Scientist: The target is the bacterial RNA-binding protein KhpA: MKDLVEFIAKSLVDHPEEVRVDEVRRGEATVVELRVAPDDLGRVIGRQGRTARAMRNLIAAAERGGSRTILDILD

The starting antibody Fv, numbered sequentially along each chain: VH: QVQLKQSGPGLVQPGGSLSITCTVSGFSLSDYSTHWVRQSPGKGLEWLGVIYLSDSTRYNTPFTSRLSINKDNSKSQVFFKMNSLQSNDTAIYYCARAGENGISYLAYWGQGTLVTVSA VL: DIQMTQSPVILSVSPGERVSFSCRASQSINDKLHWYQQRTNGSPRLLIKYADDLESGIPSRFSGSGSGTDFTLSINSVESEDIADYYCQQSIRSPYTFGAGTKLELK

Computed backbone of the complex, before any changes:
Amino acid sequence: MKDLVEFIAKSLVDHPEEVRVDEVRRGEATVVELRVAPDDLGRVIGRQGRTARAMRNLIAAAERGGSRTILDILD
Amino acid sequence: QVQLKQSGPGLVQPGGSLSITCTVSGFSLSDYSTHWVRQSPGKGLEWLGVIYLSDSTRYNTPFTSRLSINKDNSKSQVFFKMNSLQSNDTAIYYCARAGENGISYLAYWGQGTLVTVSA
Amino acid sequence: DIQMTQSPVILSVSPGERVSFSCRASQSINDKLHWYQQRTNGSPRLLIKYADDLESGIPSRFSGSGSGTDFTLSINSVESEDIADYYCQQSIRSPYTFGAGTKLELK
């Protein structure tokens, strides 16, 4: 999941070199933390949050039958 | 269904510390970030900080040296602590649940905690 | 920091009238603008997210518009329960900032 999130985020932003993705285990779930340059946060969230929602839907589809993954978009 | 309930009001001496517990129900702290906002006559609504799903935090710059936000997901509790209060810290302090997916509109708010700092 | 400017400070209207609240950001915030209502002795209540997306449970007389730097909240027929303070908030960049508010009162 980390690599998928990193790939998508780098494709969306103006500063791909500032994209940071970390995985943190929280009980039975994995939290993927995404950080981007301050000026890029809006690109990752998208209009009405549609991009962020799409990323979460893709993660949910990719992990069917696996452990729960939560995308956490940090600023 | 969604509720954020805050511990009661505080009277704090100058230089003292403030602790507020925000107890949530109707959602999981592992699914939504929690923000803290205060409201004062002088500065209106002022964002203080956030605790993310992973326990990572971000604080508004003026508060970084004296603000600490923690949580316990199993108890559905978020803990707000601020040190070195002065008279201009008198305000109503709110915890608020963010929207889904890391988006920082504040969908649900606690009832507020009045904090008075007086000599 | 992004400064949010609301105008006017006070709106006085008669019941049933249409009213509009103005919010201006000091730089573009795209659609990351949210509106809150706060009644006397109450907590803020989310009305509109993303400039024009009405929050579930909010009456349809409320609407929002705008993008970039200029945003408007409208009530198409004011009711007595709408007496409150109204705030805008940007969420494109921390620190998230609020306007100073507009007070709605009835004549």

Colleague: All structures and binding effects here are computed rather than measured, so they may be mistaken.

Scientist: The first round combines Ser30His and Asp31Arg in the heavy chain (H:) with Ile92Ser and Arg93Gly in the light chain (L:). What happens?

Colleague: Predicted affinity falls. In the parent, H:Asp31 forms a salt bridge with the target's Arg68, and L:Arg93 with its Asp39 (target residues take no prefix). H:Ser30 and L:Ile92 only graze the surface. The variant has no reliable pose, but removing both bridges and putting a positive charge near Arg68 plausibly hurts.

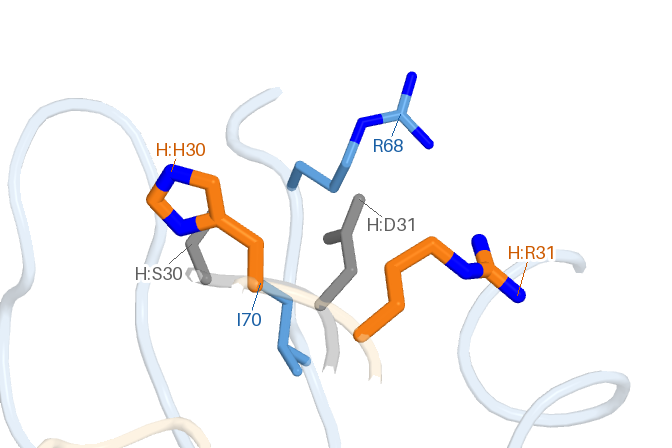
H:Asp31Arg and H:Ser30His near Arg68 and Ile70, with old side chains gray, new ones orange and target residues blue. Only one of the repeated predictions is pictured each time, with dashes for its possible hydrogen bonds; a bond that most other predictions lack is treated as absent in the text.

Scientist: What about H:Ile103Ser in CDR-H3 with L:Arg93Trp in CDR-L3?

Colleague: The pair is computed to be unfavorable, and its placement is uncertain. H:Ile103 packs against the helix residue Ile45, a hydrophobic contact that serine is ill suited to make. Tryptophan cannot supply the charge that pairs with Asp39. Either could be responsible.

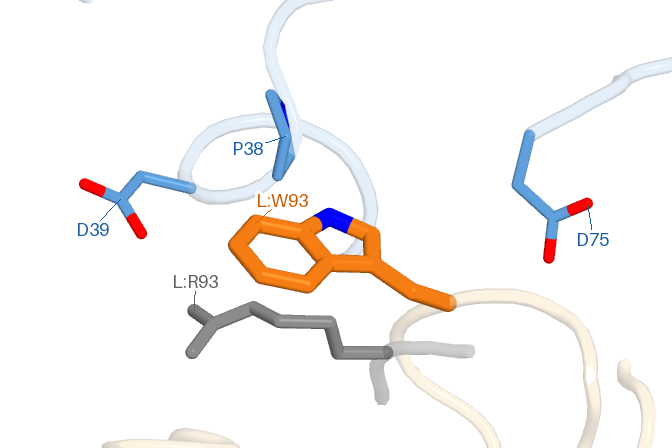
L:Arg93Trp with Pro38, Asp39 and Asp75.

Scientist: And H:Ser56Gly with H:Asn101Gly?

Colleague: Predicted affinity falls, with no dependable pose. H:Ser56 hydrogen-bonds to Glu33, while H:Asn101 lies against Arg56 and bonds to it through both side chain and backbone. Glycines remove those side chains and may also loosen the two loops.

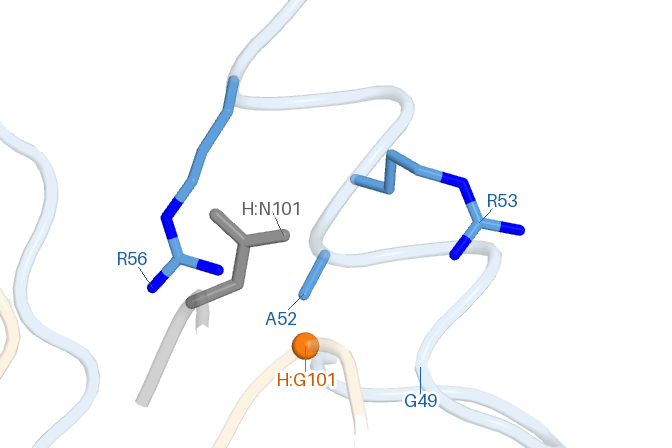
H:Asn101Gly with Gly49, Ala52, Arg53 and Arg56.

Scientist: How do H:Asp31Ser and L:Asp31Asn fare, one in each chain's first CDR?

Colleague: Together they are computed to be unfavorable. The heavy-chain aspartate pairs with Arg68, and the light-chain one rests on Arg47 and hydrogen-bonds to the Gln48 backbone. The new contacts are unresolved, but losing negative charge beside two arginines is a likely cost.

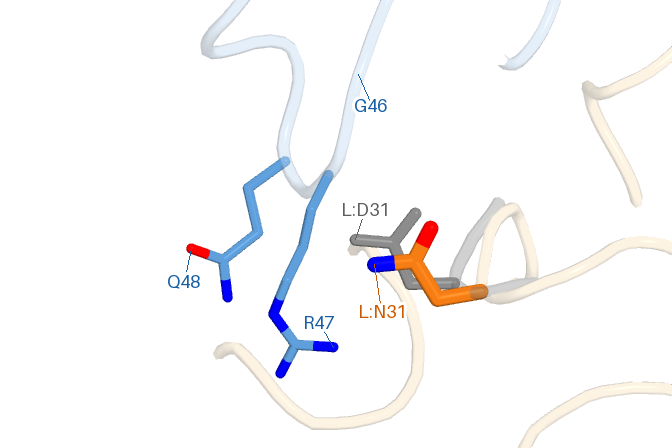
L:Asp31Asn with Gly46, Arg47 and Gln48.

Scientist: What does H:Tyr52Phe do alone, in CDR-H2?

Colleague: It lowers predicted affinity. The tyrosine packs against Asp72 and Leu74 and hydrogen-bonds to the side chain and backbone of Asp75. Phenylalanine lacks only the hydroxyl, so that group appears important, though the variant cannot be placed with confidence.

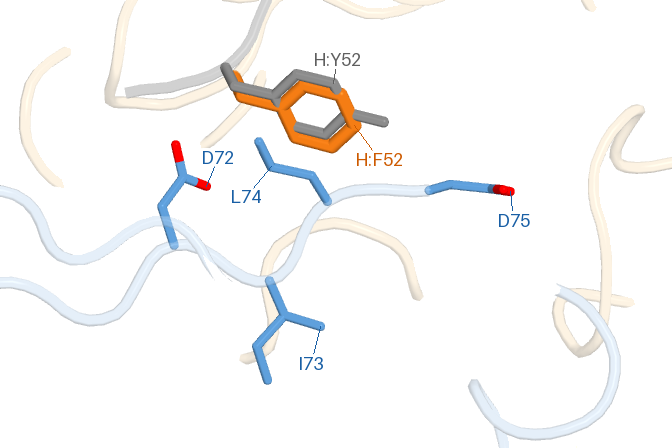
H:Tyr52Phe with Asp72, Ile73, Leu74 and Asp75.

Scientist: Next come H:Asp55Glu, H:Arg58Lys, L:Asp52Ala and L:Ser94Thr. What is the result?

Colleague: Predicted affinity is essentially unchanged, so the parent stays. Position H:55 loses its salt bridge to Arg26, and L:52 its hydrogen bond to Gln48. H:Lys58 only brushes Asp75, whose backbone the arginine bonds to, and L:94 loses a faint touch there. H:Asn101's backbone bond to Arg56 also goes. The contacts don't explain why so many losses are tolerated.

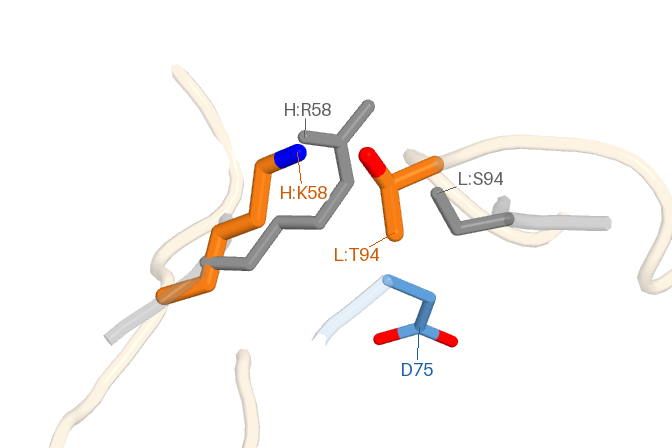
H:Arg58Lys and L:Ser94Thr with Asp75.

Scientist: What about H:Tyr52Asn?

Colleague: That mutation is computed to be unfavorable, with no trustworthy pose. Asparagine can hydrogen-bond, but it is probably too short to reach Asp75 as tyrosine does, and it has no ring to lay on Leu74.

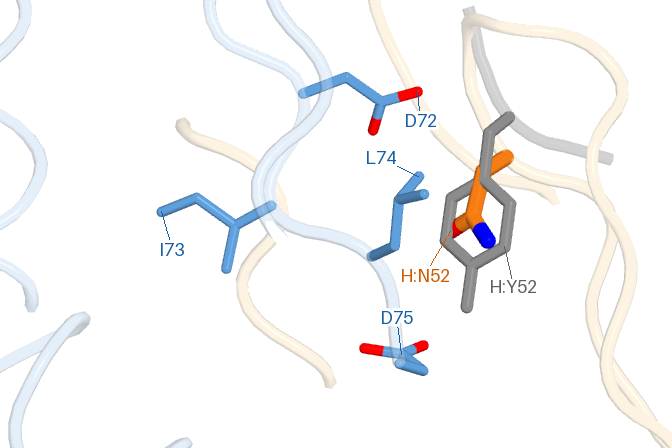
H:Tyr52Asn with Asp72, Ile73, Leu74 and Asp75.

Scientist: And H:Asp31Lys together with H:Tyr52Leu?

Colleague: Predicted affinity falls, and the binding geometry is unclear. Lysine reverses the charge that pairs with Arg68, while leucine has no hydroxyl for Asp75. The two effects cannot be separated.

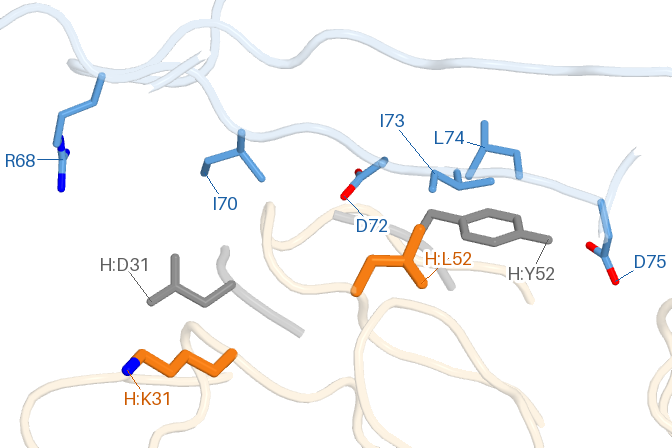
H:Tyr52Leu and H:Asp31Lys with Arg68, Ile70 and Asp72 through Asp75.

Scientist: How about H:Ser54Gly, H:Ser56Glu, H:Asn101Gly and H:Gly102Asp?

Colleague: This set is computed to be strongly unfavorable. In the parent, both serines hydrogen-bond to Glu33, H:Asn101 holds Arg56, and H:Gly102 skims Ile45, Arg56 and Ile73. No convincing pose emerges, but the glutamate might repel Glu33, and the aspartate might crowd two hydrophobic residues.

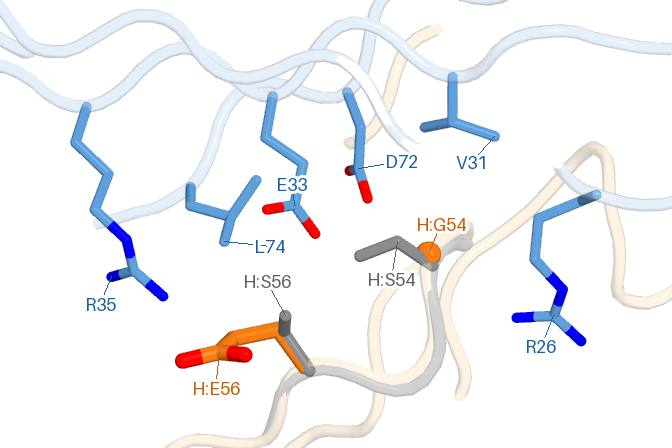
H:Ser54Gly and H:Ser56Glu, laid onto the parent's pose, with Arg26, Val31, Glu33, Arg35, Asp72 and Leu74.

Scientist: What happens with H:Arg58Lys in CDR-H2 and L:Lys32Phe in CDR-L1?

Colleague: Predicted affinity rises, and this becomes the parent. H:Lys58 keeps the bond to the Asp75 backbone and adds a salt bridge. L:Lys32 packs on Ile45 and bonds to the Gly46 backbone; phenylalanine gives up that bond and covers Gly42 and Ile45. A ring plausibly suits the flat patch that a glycine leaves on a helix. Elsewhere, H:Ser54 loses its backbone bond to Arg26. Neither mutation can take sole credit.

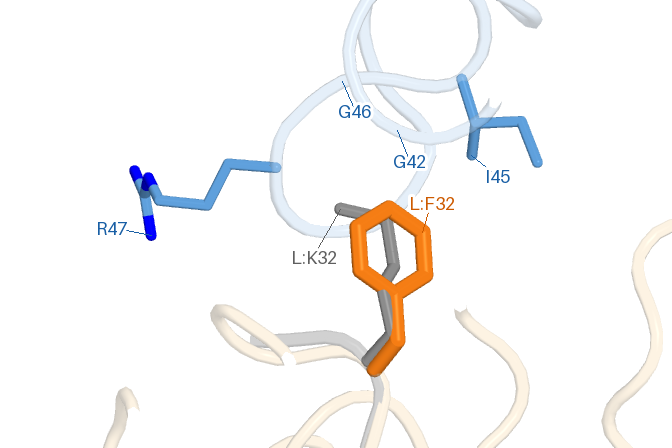
L:Lys32Phe with Gly42, Ile45, Gly46 and Arg47.

Scientist: On that parent, what does H:Ser54Ala do?

Colleague: It is computed to be strongly favorable and is carried forward. The serine touches Val24 and hydrogen-bonds to Glu33. Alanine drops that bond, packs against both Val24 and Val31, and restores the backbone bond to Arg26. This spot on the target's strands seems to prefer a small nonpolar group, perhaps because a hydroxyl is costly to bury beside valines.

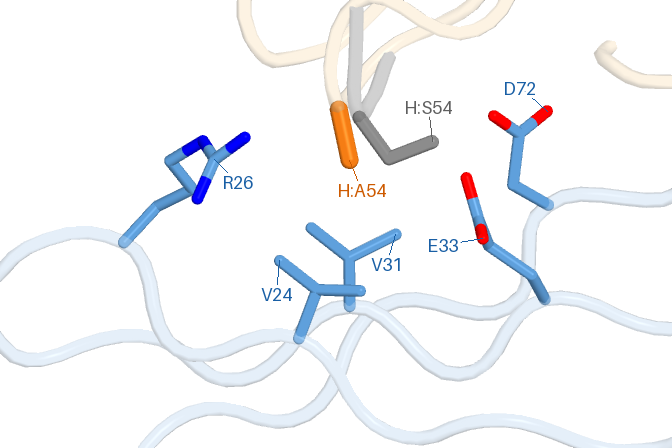
H:Ser54Ala with Val24, Arg26, Val31, Glu33 and Asp72.

Scientist: What does H:Tyr52Phe do in this background?

Colleague: Predicted affinity falls, this time with a pose to read. The ring still packs on Asp72 and Leu74, but the hydrogen bond to the Asp75 backbone disappears. So do H:Lys58's salt bridge and H:Asn101's backbone bond to Arg56. The hydroxyl may help hold neighboring contacts in place.

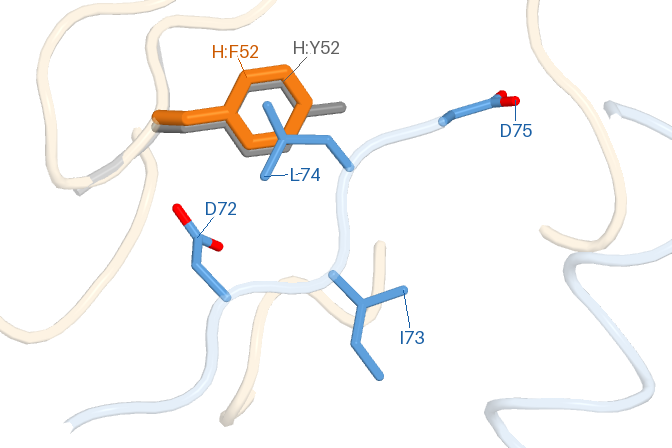
H:Tyr52Phe in the updated parent, with Asp72, Ile73, Leu74 and Asp75.

Scientist: And H:Ser30Ile, H:Ser104Leu, L:Ile29Val and L:Tyr96Lys together?

Colleague: The combination is computed to be favorable and becomes the parent. H:Ser30 scarcely reaches Arg68 and Ile70, whereas isoleucine packs on Arg26, Val31 and Ile70. H:Leu104 meets Ile45, where serine has no stable contact. L:Lys96 replaces tyrosine's packing and hydrogen bond at Asp75 with a salt bridge. Position L:29 stays out of contact.

Elsewhere, H:Tyr52 regains its bond to the Asp75 side chain, H:Ile103 picks up Ile73, and L:Arg93 picks up Pro38. H:Lys58 loses its salt bridge, H:Ser56 a bond to Arg35, and H:Asn101 its backbone bond to Arg56. Added hydrophobic packing may drive the gain, but no mutation is isolated.

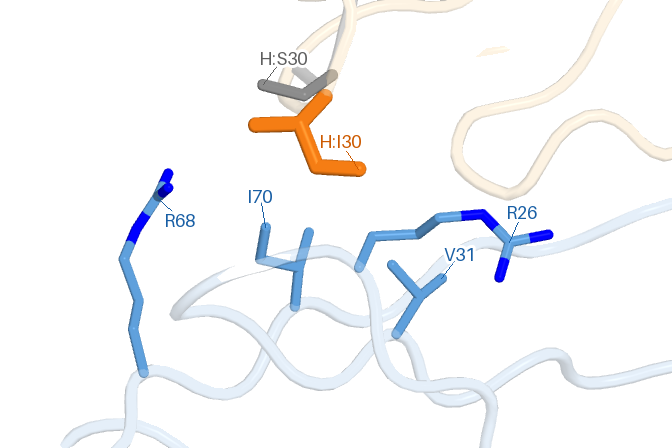
H:Ser30Ile with Arg26, Val31, Arg68 and Ile70.

Scientist: What about H:Ile103Val?

Colleague: Predicted affinity holds about level, and the parent is kept. Isoleucine now sits on Leu41 and Ile73. Valine keeps Leu41 and trades Ile73 for Leu74 and Asp75, so either branched side chain seems to fit.

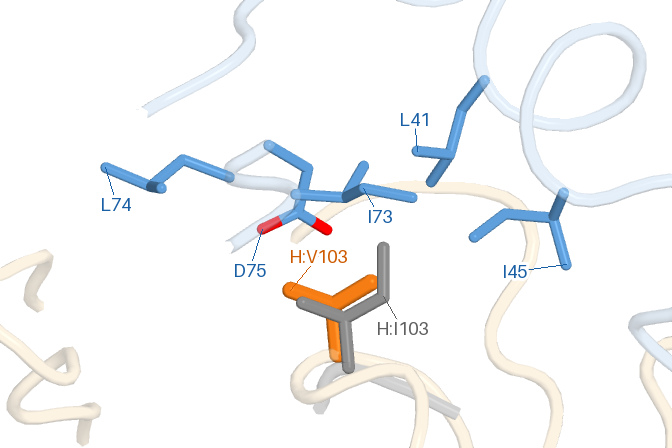
H:Ile103Val with Leu41, Ile45, Ile73, Leu74 and Asp75.

Scientist: How do H:Ile30Phe, L:Asp31Trp, L:Tyr50His and L:Ile92Phe fare?

Colleague: Predicted affinity falls sharply. H:Phe30 keeps Arg26 but loses Val31 and Ile70, suggesting a poorer fit. L:Trp31 spreads over Gly42, Gly46 and Arg47, without aspartate's charge or its bond to the Gln48 backbone. L:His50 retains Gln48 but loses tyrosine's contact with Gly49, and L:Phe92 only grazes Leu41. A new contact between L:Asp53 and Gln48 evidently doesn't compensate. Any of the four could contribute.

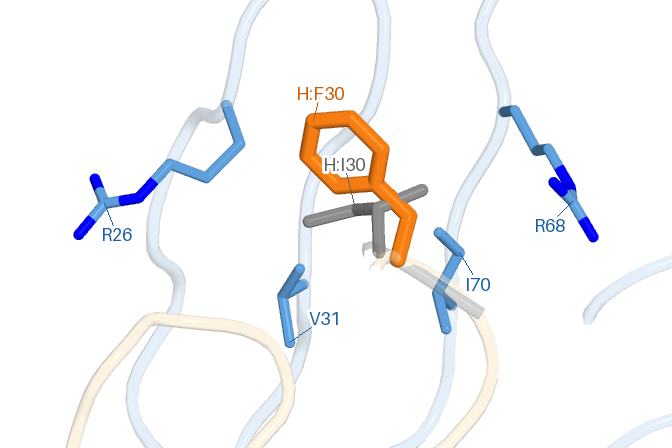
H:Ile30Phe with Arg26, Val31, Arg68 and Ile70.

Scientist: Which design comes out best overall?

Colleague: The one carrying H:Ser30Ile, H:Ser54Ala, H:Arg58Lys, H:Ser104Leu, L:Ile29Val, L:Lys32Phe and L:Tyr96Lys. Its interface is confidently modelled, and its predicted affinity is far above that of the start.

Its sequence: VH: QVQLKQSGPGLVQPGGSLSITCTVSGFSLIDYSTHWVRQSPGKGLEWLGVIYLADSTKYNTPFTSRLSINKDNSKSQVFFKMNSLQSNDTAIYYCARAGENGILYLAYWGQGTLVTVSA VL: DIQMTQSPVILSVSPGERVSFSCRASQSVNDFLHWYQQRTNGSPRLLIKYADDLESGIPSRFSGSGSGTDFTLSINSVESEDIADYYCQQSIRSPKTFGAGTKLELK

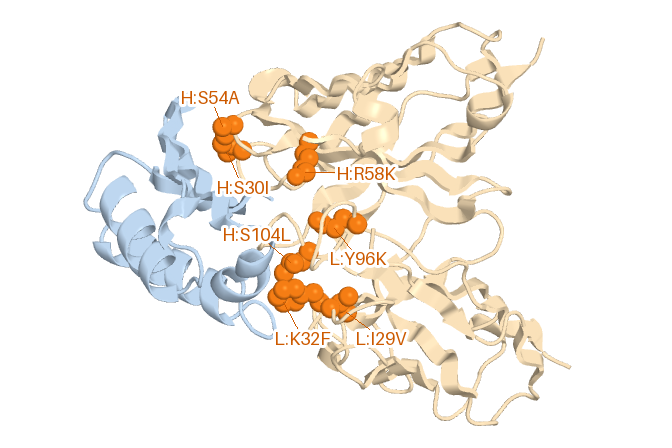
The whole final complex, with the target pale blue, the binder pale orange and side chains that differ from the start as orange spheres.

Scientist: So what does this target want from a binder?

Colleague: The predictions favor well-fitted nonpolar side chains among polar anchors. On the strands, the clearest evidence is for alanine at H:54, against Val24 and Val31, and tyrosine at H:52, with its ring on Leu74 and its hydroxyl at Asp75. The best design also sets H:Ile30 against Val31 and Ile70, L:Phe32 and H:Leu104 over Ile45, and H:Ile103 on Leu41, where valine serves about as well.

Around these, the predictions favor matched charges, though the evidence comes from combined mutations: H:Asp31 for Arg68, L:Asp31 beside Arg47, L:Arg93 for Asp39, and lysines at H:58 and L:96 near Asp75. H:Ser56 and H:Asn101 supply hydrogen bonds to Glu33 and Arg56. The predictions argue against losing the H:Tyr52 hydroxyl and, less directly, against positive charge facing Arg68, glycines in place of bonding side chains, and several bulky rings added at once.